The surface this nanobody covers combines an exposed stretch of β-strands, a neighbouring loop and one face of a helix. It belongs to a HicB family antitoxin from Lactobacillus, part of a type II toxin-antitoxin system. All structures and binding effects described here are model predictions, and none is an experimental finding.

Target sequence, possibly a single domain of the protein: MKSLTYKGYQGNIEEKQDFFFGHVLGLQNTIISYEGRNLKELEKDFRAGIDDYLENCRLQQVEPEKAKYWAQ

Starting nanobody: DVQLQASGGGSVQAGGSLRLSCVASQNFLFEFNEGWYRQVPGSQRERVALIRIRTPRYAGSVEGRFTISRDNAKNSIYLQMNNLKPEDSAVYYCRALFWDEYWGQGTQVTVSS

Co-folded model of the target and the binder:
């Protein structure tokens, strides 16, 4: 698996010796990072990070930043 | 490059409180995956508390006693440690997950009975 997708956002996958991590791609002003001990936990955290971001945007009454992609 | 500076460790008796601070060199509007880990000699570092954006998560052994918080204006996270126990004694490290993994220097916490 080379990338993760959820609710219109895409994230990369990087591997350290003892865990996986990454961040949502294509955002200029927002960082959403995630991690997990395995790929299943990584994807769960990726989805949770996006949900946390979207809920925070809703509470602050700001529009979520849309990602820009070049890989079409 | 991100640099983290942890402070606030010390010695207290069981039942006491300490507040750890971690200051980051970053001054973005970003919400890092940040947290506190601890380590006793001969063991792996263990996760104590995490915060992403505004959502904290805790190890079961500290839930209800420790509170992680963030002050974005000061590029800082904090760990308020209440009702401390001897088993909480460790070197505490702050960590940020950004484009890479960044660690602060450890700060020693010692809880005596």
């Amino acid at each position: 698996m080379k990338s993760l997708t959820y609710k219109g956002y895409q994230g990369n996958i990087e591997e350290k010796q003892d865990f996986f991590f990454g961040h949502v791609l294509g955002l200029q002003n927002t960082i959403i990072s995630y991690e997990g001990r395995n790929l299943k936990e990584l994807e769960k955290d990726f989805r949770a990070g996006i949900d946390d971001y979207l809920e925070n945007c809703r509470l602050q009454q700001v529009e979520p930043e849309k990602a820009k992609y070049w890989a079409q | 490059d991100v640099q983290l500076q942890a402070s606030g460790g010390g010695s207290v008796q069981a039942g006491g409180s300490l507040r750890l601070s971690c200051v980051a060199s970053q001054n973005f509007l970003f919400e890092f995956n940040e947290g506190w880990y601890r380590q006793v000699p001969g063991s792996q570092r263990e996760r104590v508390a995490l915060i992403r954006i505004r959502t904290p998560r805790y190890a079961g052994s500290v839930e209800g006693r420790f509170t992680i918080s963030r002050d974005n204006a000061k590029n800082s996270i904090y760990l308020q440690m209440n009702n401390l126990k001897p088993e909480d004694s460790a070197v505490y490290y702050c960590r940020a997950l950004f484009w890479d993994e960044y660690w602060g220097q450890g700060t020693q916490v010692t809880v005596s009975s």

Numbering runs sequentially along each chain, without an antibody scheme. At the start, the binder's CDR2 lies against the helix, near target Asp45, Asp52, Tyr53 and Asn56. CDR1 and CDR3 meet target Ile31 and Ser33, while binder Arg47 and Arg95 pair with target Glu35. Mutations are always in the binder, and each trial is built on and compared with the current lead, the best design so far.

Trial 1 makes Ile53Phe/Trp99Arg, and computed binding goes up. In CDR2, Ile53 touches only the helix, at target Asp52, Tyr53 and Asn56. Phenylalanine keeps these contacts and also reaches target Thr30 and Ile32, spanning helix and loop. In CDR3, Trp99 rests on target His23 and Ile31, whereas arginine only grazes Ile31. The broader packing of the phenyl ring is a plausible source of the gain, though the two mutations are not tested apart. Both enter the current lead.

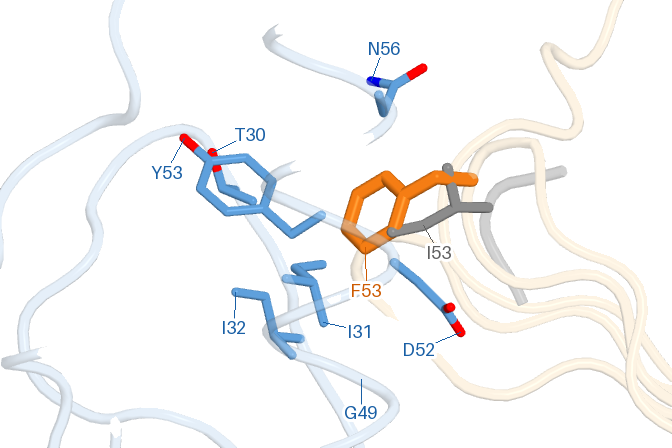
Ile53Phe near target Thr30, Ile32, Asp52, Tyr53 and Asn56, with the old side chain gray, the new one orange and target residues blue. In every panel, a dashed line is a polar contact in that particular model; the text counts only contacts that most of the models share.

Trial 2, Asn33Thr/Arg52Trp, sharply reduces predicted binding. In the lead, Asn33 of CDR1 hydrogen-bonds to target Ser33. Arg52 of CDR2 bonds to that serine's backbone, lies against target Gly49 and forms salt bridges with target Asp45 and Asp52. The variant has no reliable pose, so its contacts cannot be read. Tryptophan is bulky and uncharged, probably a poor substitute between acidic side chains.

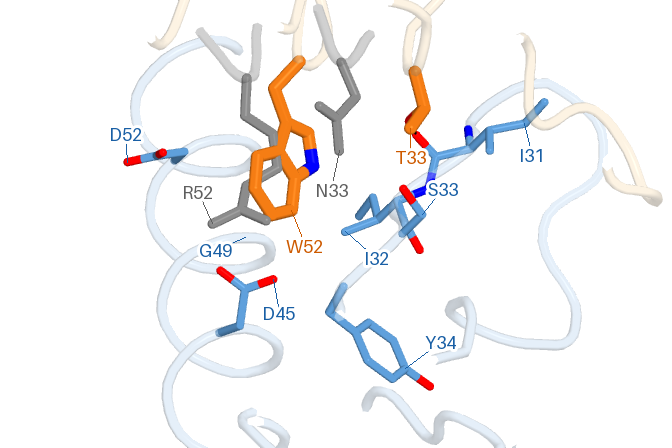
Asn33Thr/Arg52Trp with target Ser33, Asp45, Gly49 and Asp52.

With Arg52Val/Arg54Tyr in trial 3, computed binding falls steeply, and again the binder cannot be placed with confidence. Valine has neither the reach nor the charge for Arg52's salt bridges. The neighbouring Arg54, which hydrogen-bonds to target Asn56 in the lead, is lost too. Removing Arg52 is the change shared with trial 2, making it the likelier cause.

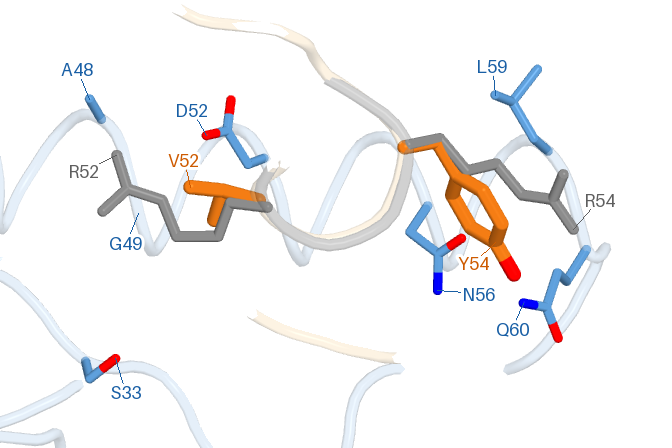
Arg52Val/Arg54Tyr laid onto the lead's pose, near target Ser33, Gly49, Asp52 and Asn56.

Trial 4 introduces Thr55Lys/Arg57Tyr in CDR2, and predicted binding is improved. Lysine leans on target Asp52, as threonine does. Tyrosine gives up Arg57's salt bridge to that aspartate and its contact with target Ala48, and instead both packs against and hydrogen-bonds to Asp52. The pair preserves the loop's net charge, which may suit this acidic helix. Both mutations are carried forward.

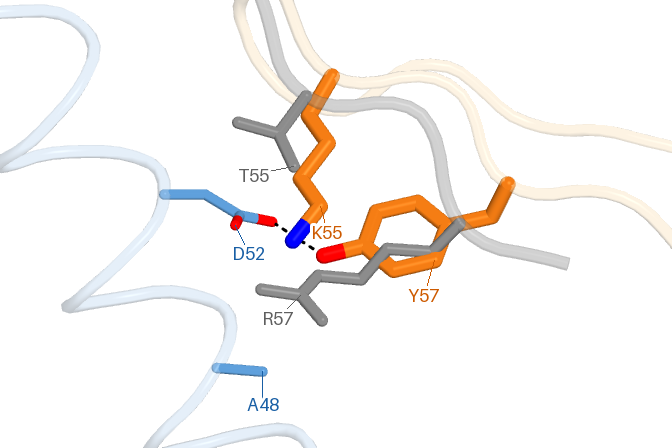
Thr55Lys/Arg57Tyr beside target Ala48 and Asp52.

In trial 5, Arg54Asn/Phe98Gly, computed binding goes down. Arg54 lies against target Asn56, but the asparagine finds no lasting partner here. In CDR3, glycine gains a backbone hydrogen bond to target Ser33 while giving up Phe98's packing on target Ile31. Uncovering that hydrophobic side chain, and loosening the loop with glycine, may cost more than the new bond returns. The lead stands.

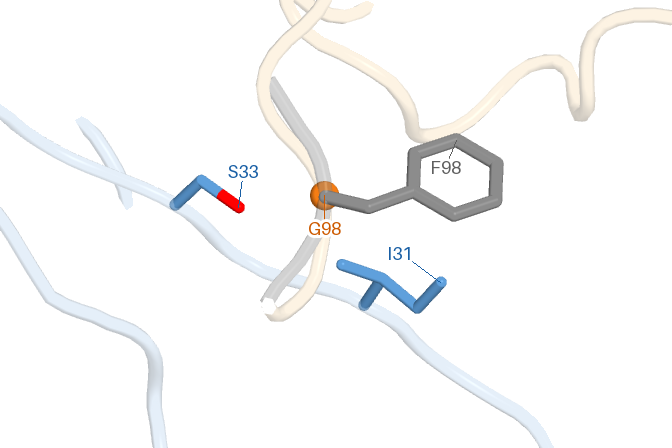
Phe98Gly with target Ile31 and Ser33.

Trial 6 tests Phe28Ile/Arg54Asn, and predicted binding is greatly reduced. Asn54 now hydrogen-bonds to target Asn56, and position 28 in CDR1 has no steady hold on the target with either side chain. Elsewhere, binder Phe32 and Phe53 both lose target Thr30. Phe28 may support the shape of CDR1, but the direct contacts do not explain so large a drop.

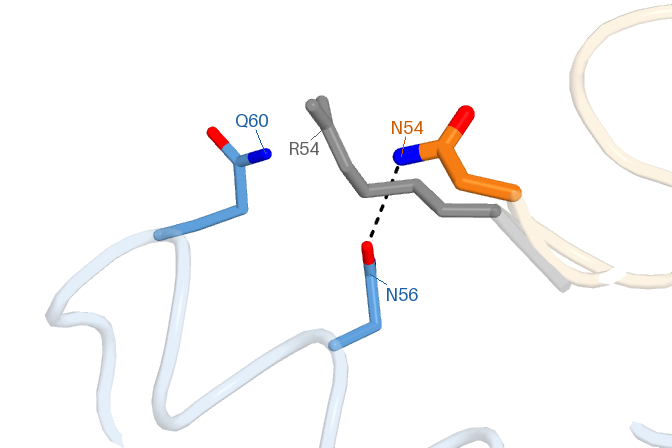
Arg54Asn near target Asn56 and Gln60.

For Arg54Asn/Asp100Gly, trial 7, computed binding goes down. Asn54 again bonds to target Asn56, but glycine in CDR3 cannot replace the salt bridge from Asp100 to target Lys16. Binder Arg95 also loses its bridge to target Glu35. These lost charge pairs are a reasonable explanation, and neither mutation is kept.

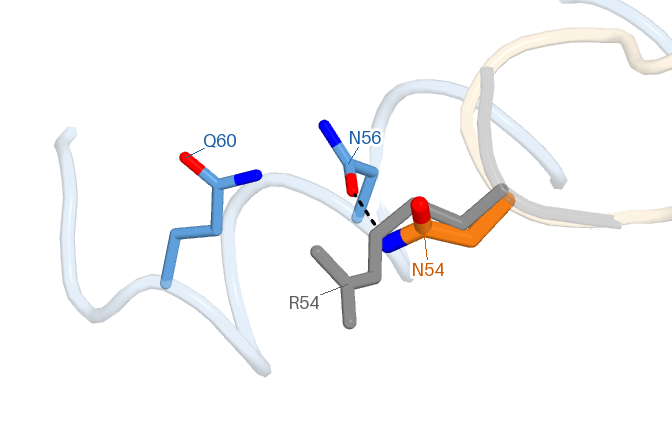
Arg54Asn shown with target Asn56 and Gln60.

Trial 8 combines Phe32Tyr/Arg54Asn and leaves predicted binding essentially unchanged. In CDR1, tyrosine covers target Thr30 and Ile31 just as phenylalanine does, with no new bond from its hydroxyl. Asn54 bonds to target Asn56. Binder Tyr37 gains packing on the strands while Glu101 loses its salt bridge to target Lys16, so gains and losses may cancel. The lead stays as it is.

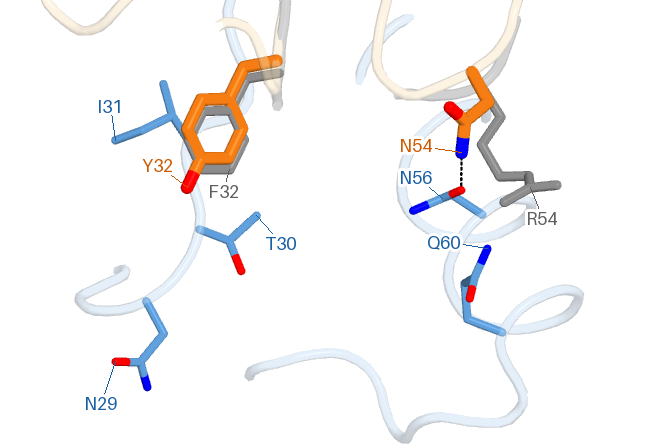
Phe32Tyr/Arg54Asn with target Thr30, Ile31 and Asn56.

Trial 9 brings Arg54Asn/Phe98Leu, and computed binding goes up. Asn54 trades arginine's packing on target Asn56 for a hydrogen bond between amides. Leucine keeps the contact with target Ile31 that glycine loses in trial 5, and binder Glu101 gains packing on target Phe19. Arg54Asn has now accompanied losses, a tie and a gain, so its partner mutation seems to matter greatly. A compact aliphatic side chain may fit Ile31 better than a ring. Both mutations join the current lead.

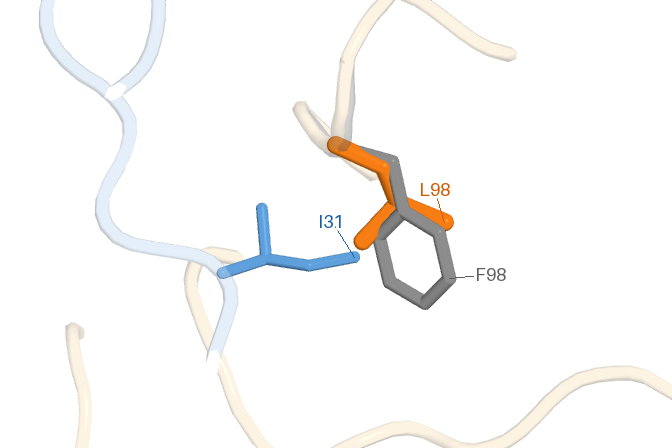
Phe98Leu against target Ile31.

With Phe53Leu/Tyr57Asn in trial 10, predicted binding is strongly reduced. Leucine retains target Asp52 and Asn56 but loses Thr30, Ile32 and Tyr53. Asn57 no longer holds target Asp52 as the tyrosine does. Farther away, binder Tyr37 and Arg47 let go of target Glu35. Shrinking both aromatic residues probably leaves CDR2 less firmly seated.

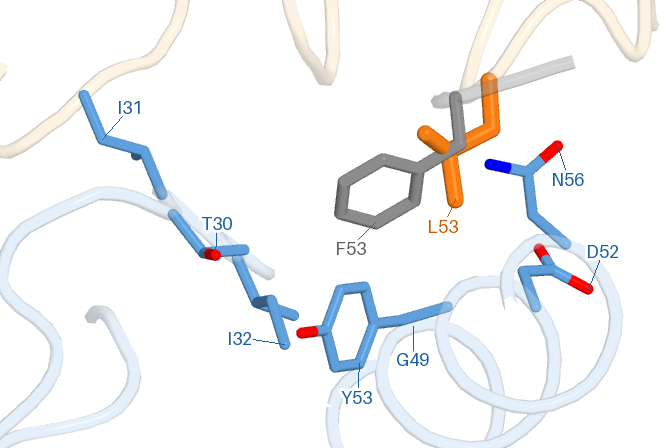
Phe53Leu among target Thr30, Ile32, Asp52, Tyr53 and Asn56.

Trial 11, Arg52Met/Phe53Tyr, sends computed binding far down and yields no dependable pose. Methionine is long and flexible, but lacks the charged group with which Arg52 engages target Asp45 and Asp52. Tyrosine adds a hydroxyl to the ring that sits between target helix and loop. Since losing Arg52 could be enough to explain the result, tyrosine cannot be judged separately.

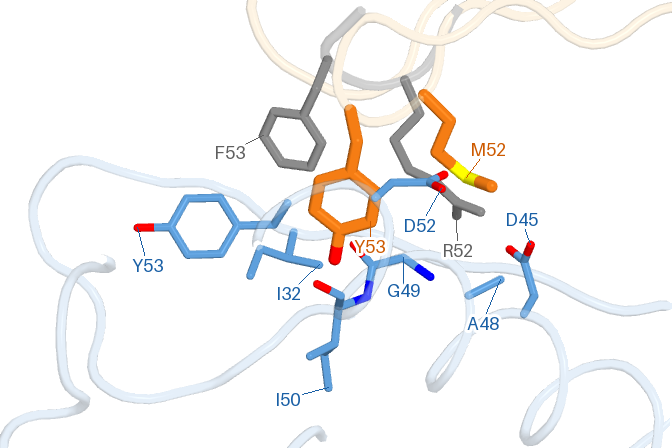
Arg52Met/Phe53Tyr superposed on the lead's pose, with target Ile32, Asp45, Gly49, Asp52 and Tyr53.

Trial 12 makes Lys55Arg/Leu98Phe, and predicted binding is reduced. Arginine keeps lysine's packing on target Asp52 and adds a salt bridge. Phenylalanine touches target Ile31, as leucine does, but the adjacent binder Leu97 loses contact with target Glu35. The result agrees with a preference for leucine at 98 without isolating it, and shows that an extra salt bridge does not guarantee a predicted gain.

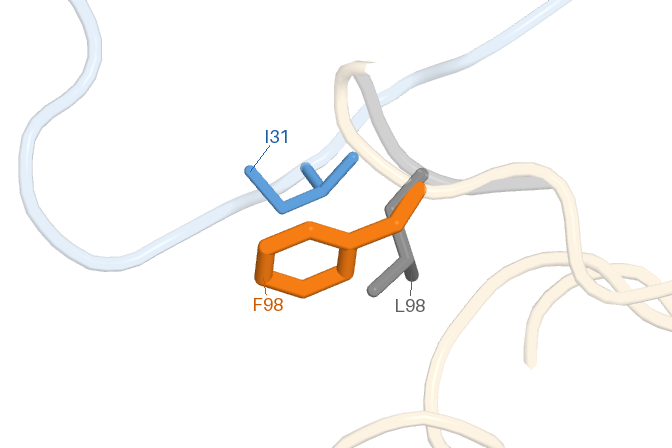
Leu98Phe beside target Ile31.

In trial 13, Phe32Tyr/Arg52Asn, computed binding drops sharply. Tyr32 keeps target Ile31 but loses Thr30. Asn52 manages a hydrogen bond to target Asp52, in place of arginine's salt bridges, its bond to target Ser33 and its packing on target Gly49. Phe32Tyr is tolerated in trial 8, which points to the short, neutral residue at 52 as the main problem.

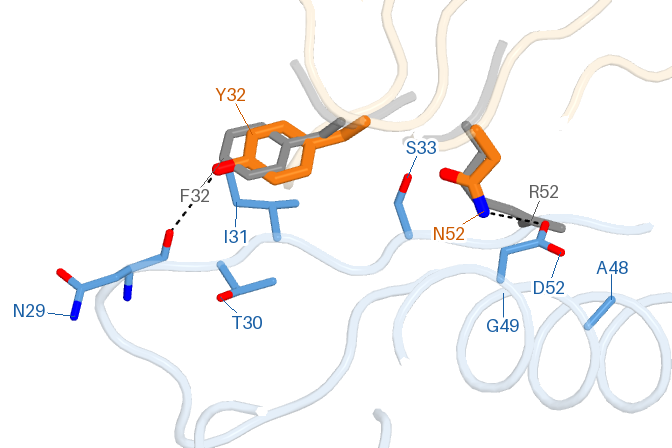
Phe32Tyr/Arg52Asn near target Thr30, Ile31, Ser33, Gly49 and Asp52.

For trial 14, Phe53Asn/Glu101Tyr, predicted binding is much reduced. Asn53 touches only target Asp52 and Tyr53, leaving the loop behind. In CDR3, Tyr101 packs on target Phe19, Phe21 and Glu35 and hydrogen-bonds to Glu35, but forfeits the glutamate's salt bridge to target Lys16. The new contacts apparently cannot offset the loss of that charge pair and the phenyl ring.

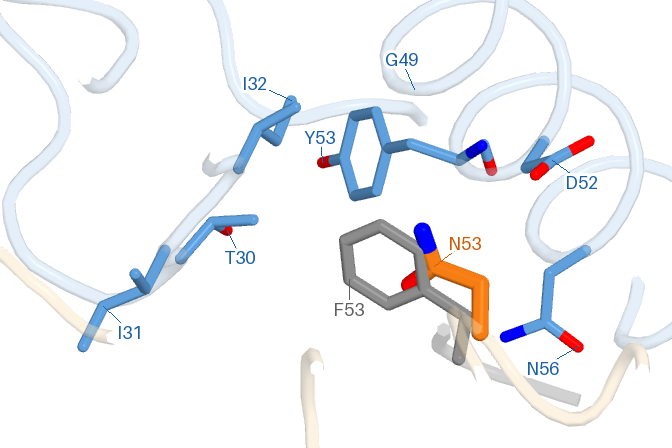
Phe53Asn with target Thr30, Ile32, Asp52, Tyr53 and Asn56.

Trial 15 tries Leu97Ile/Arg99Lys in CDR3, and computed binding goes down steeply. Leu97 packs on target Ser33 and Glu35 and makes a backbone hydrogen bond to Ser33, whereas isoleucine hardly meets the serine. Arg99, which in this lead rests on target His23 and Ile31, gives way to a lysine that only brushes Ile31. Binder Asp100 and Glu101 both lose their bridges to target Lys16. Although the substitutions are conservative, they appear to shift the loop, perhaps because isoleucine branches close to the backbone.

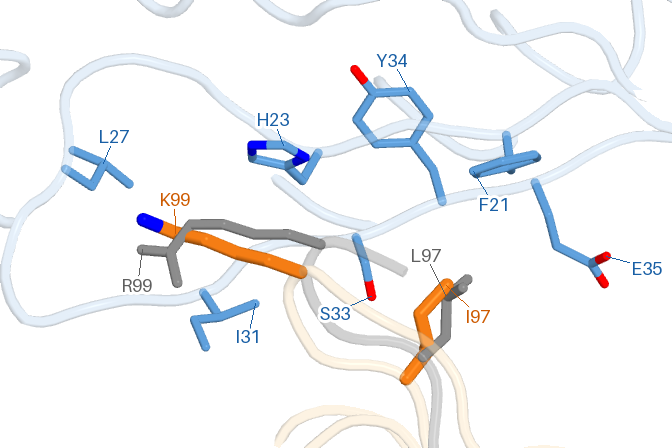
Leu97Ile/Arg99Lys facing target His23, Ile31, Ser33 and Glu35.

With Phe53Leu/Asn54Pro in trial 16, predicted binding is heavily reduced, and no trustworthy pose emerges. Leucine offers less surface than the ring that spans target helix and loop. Proline cannot reproduce Asn54's hydrogen bond to target Asn56, and it restricts the CDR2 backbone. Either change could contribute.

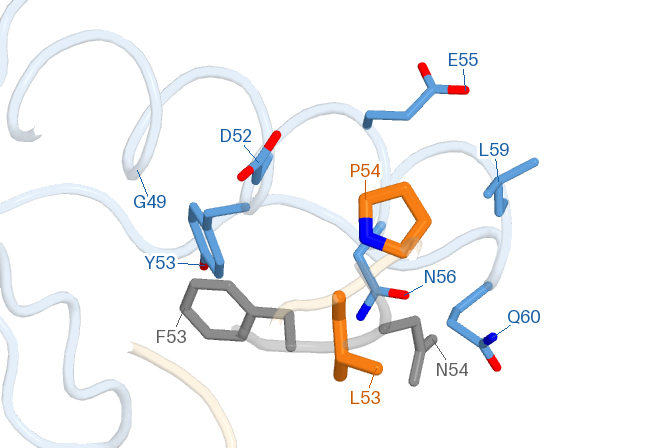
Phe53Leu/Asn54Pro near target Asp52, Tyr53 and Asn56.

Trial 17 pairs Phe32Tyr/Phe53Asn, and computed binding falls a long way. Asn53 makes only glancing contact with target Asp52 and Tyr53. Tyr32 moves from target Thr30 and Ile31 to Ile32 and Ser33, while binder Asn33 and Arg52 lose their hydrogen bonds to that serine. As in trial 14, a small polar residue at 53 seems unable to hold the surrounding interface in place.

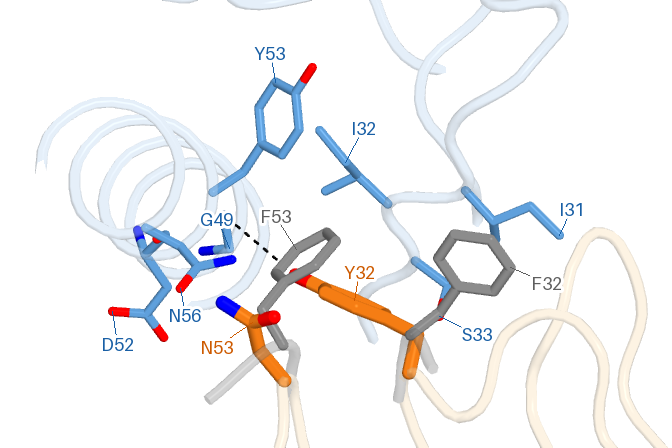
Phe32Tyr/Phe53Asn with target Ile31, Ile32, Ser33, Asp52 and Tyr53.

The best design overall is the lead from trial 9, carrying Ile53Phe/Arg54Asn/Thr55Lys/Arg57Tyr/Phe98Leu/Trp99Arg. Its predicted binding is far better than the starting nanobody's, and its interface is modelled with confidence.

Final sequence: DVQLQASGGGSVQAGGSLRLSCVASQNFLFEFNEGWYRQVPGSQRERVALIRFNKPYYAGSVEGRFTISRDNAKNSIYLQMNNLKPEDSAVYYCRALLRDEYWGQGTQVTVSS

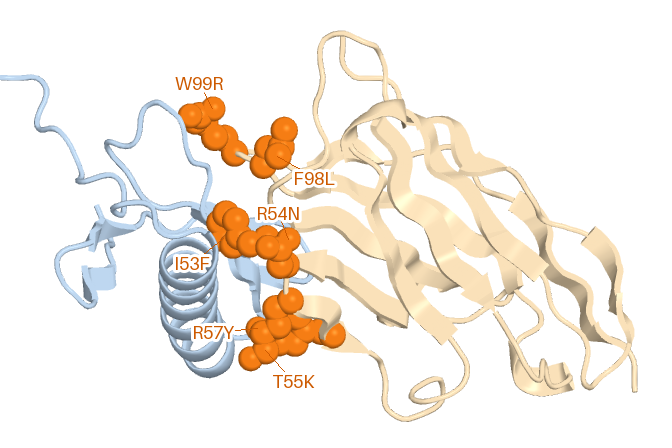
The whole final complex, with the target pale blue, the binder pale orange and side chains that differ from the start as orange spheres.

The predictions favor a binder that ties this target's helix to its loop and strands through CDR2. Binder position 52 calls for arginine, long and positive enough to join target Asp45, Asp52 and the Ser33 backbone. Position 53 does best with phenylalanine, reaching from target Tyr53 to Thr30 and Ile32. Beside them, binder Asn54 bonds to target Asn56, while Lys55 and Tyr57 flank target Asp52.

Along the loop and strands, the predictions favor hydrophobic cover for target Ile31 from binder Phe32 and Leu98, with Arg99 alongside, and hydrogen bonds to target Ser33 from binder Asn33 and the Leu97 backbone. Charges are matched, with binder Arg47 and Arg95 facing target Glu35, and binder Asp100 and Glu101 facing target Lys16.

Because the mutations come in pairs, the firmest warnings are the repeated ones: avoid neutral residues at binder position 52 and smaller side chains at 53. More tentatively, the predictions discourage glycine at 98 or 100, proline at 54, isoleucine at 28 or 97, and giving up the acidic residues of CDR3.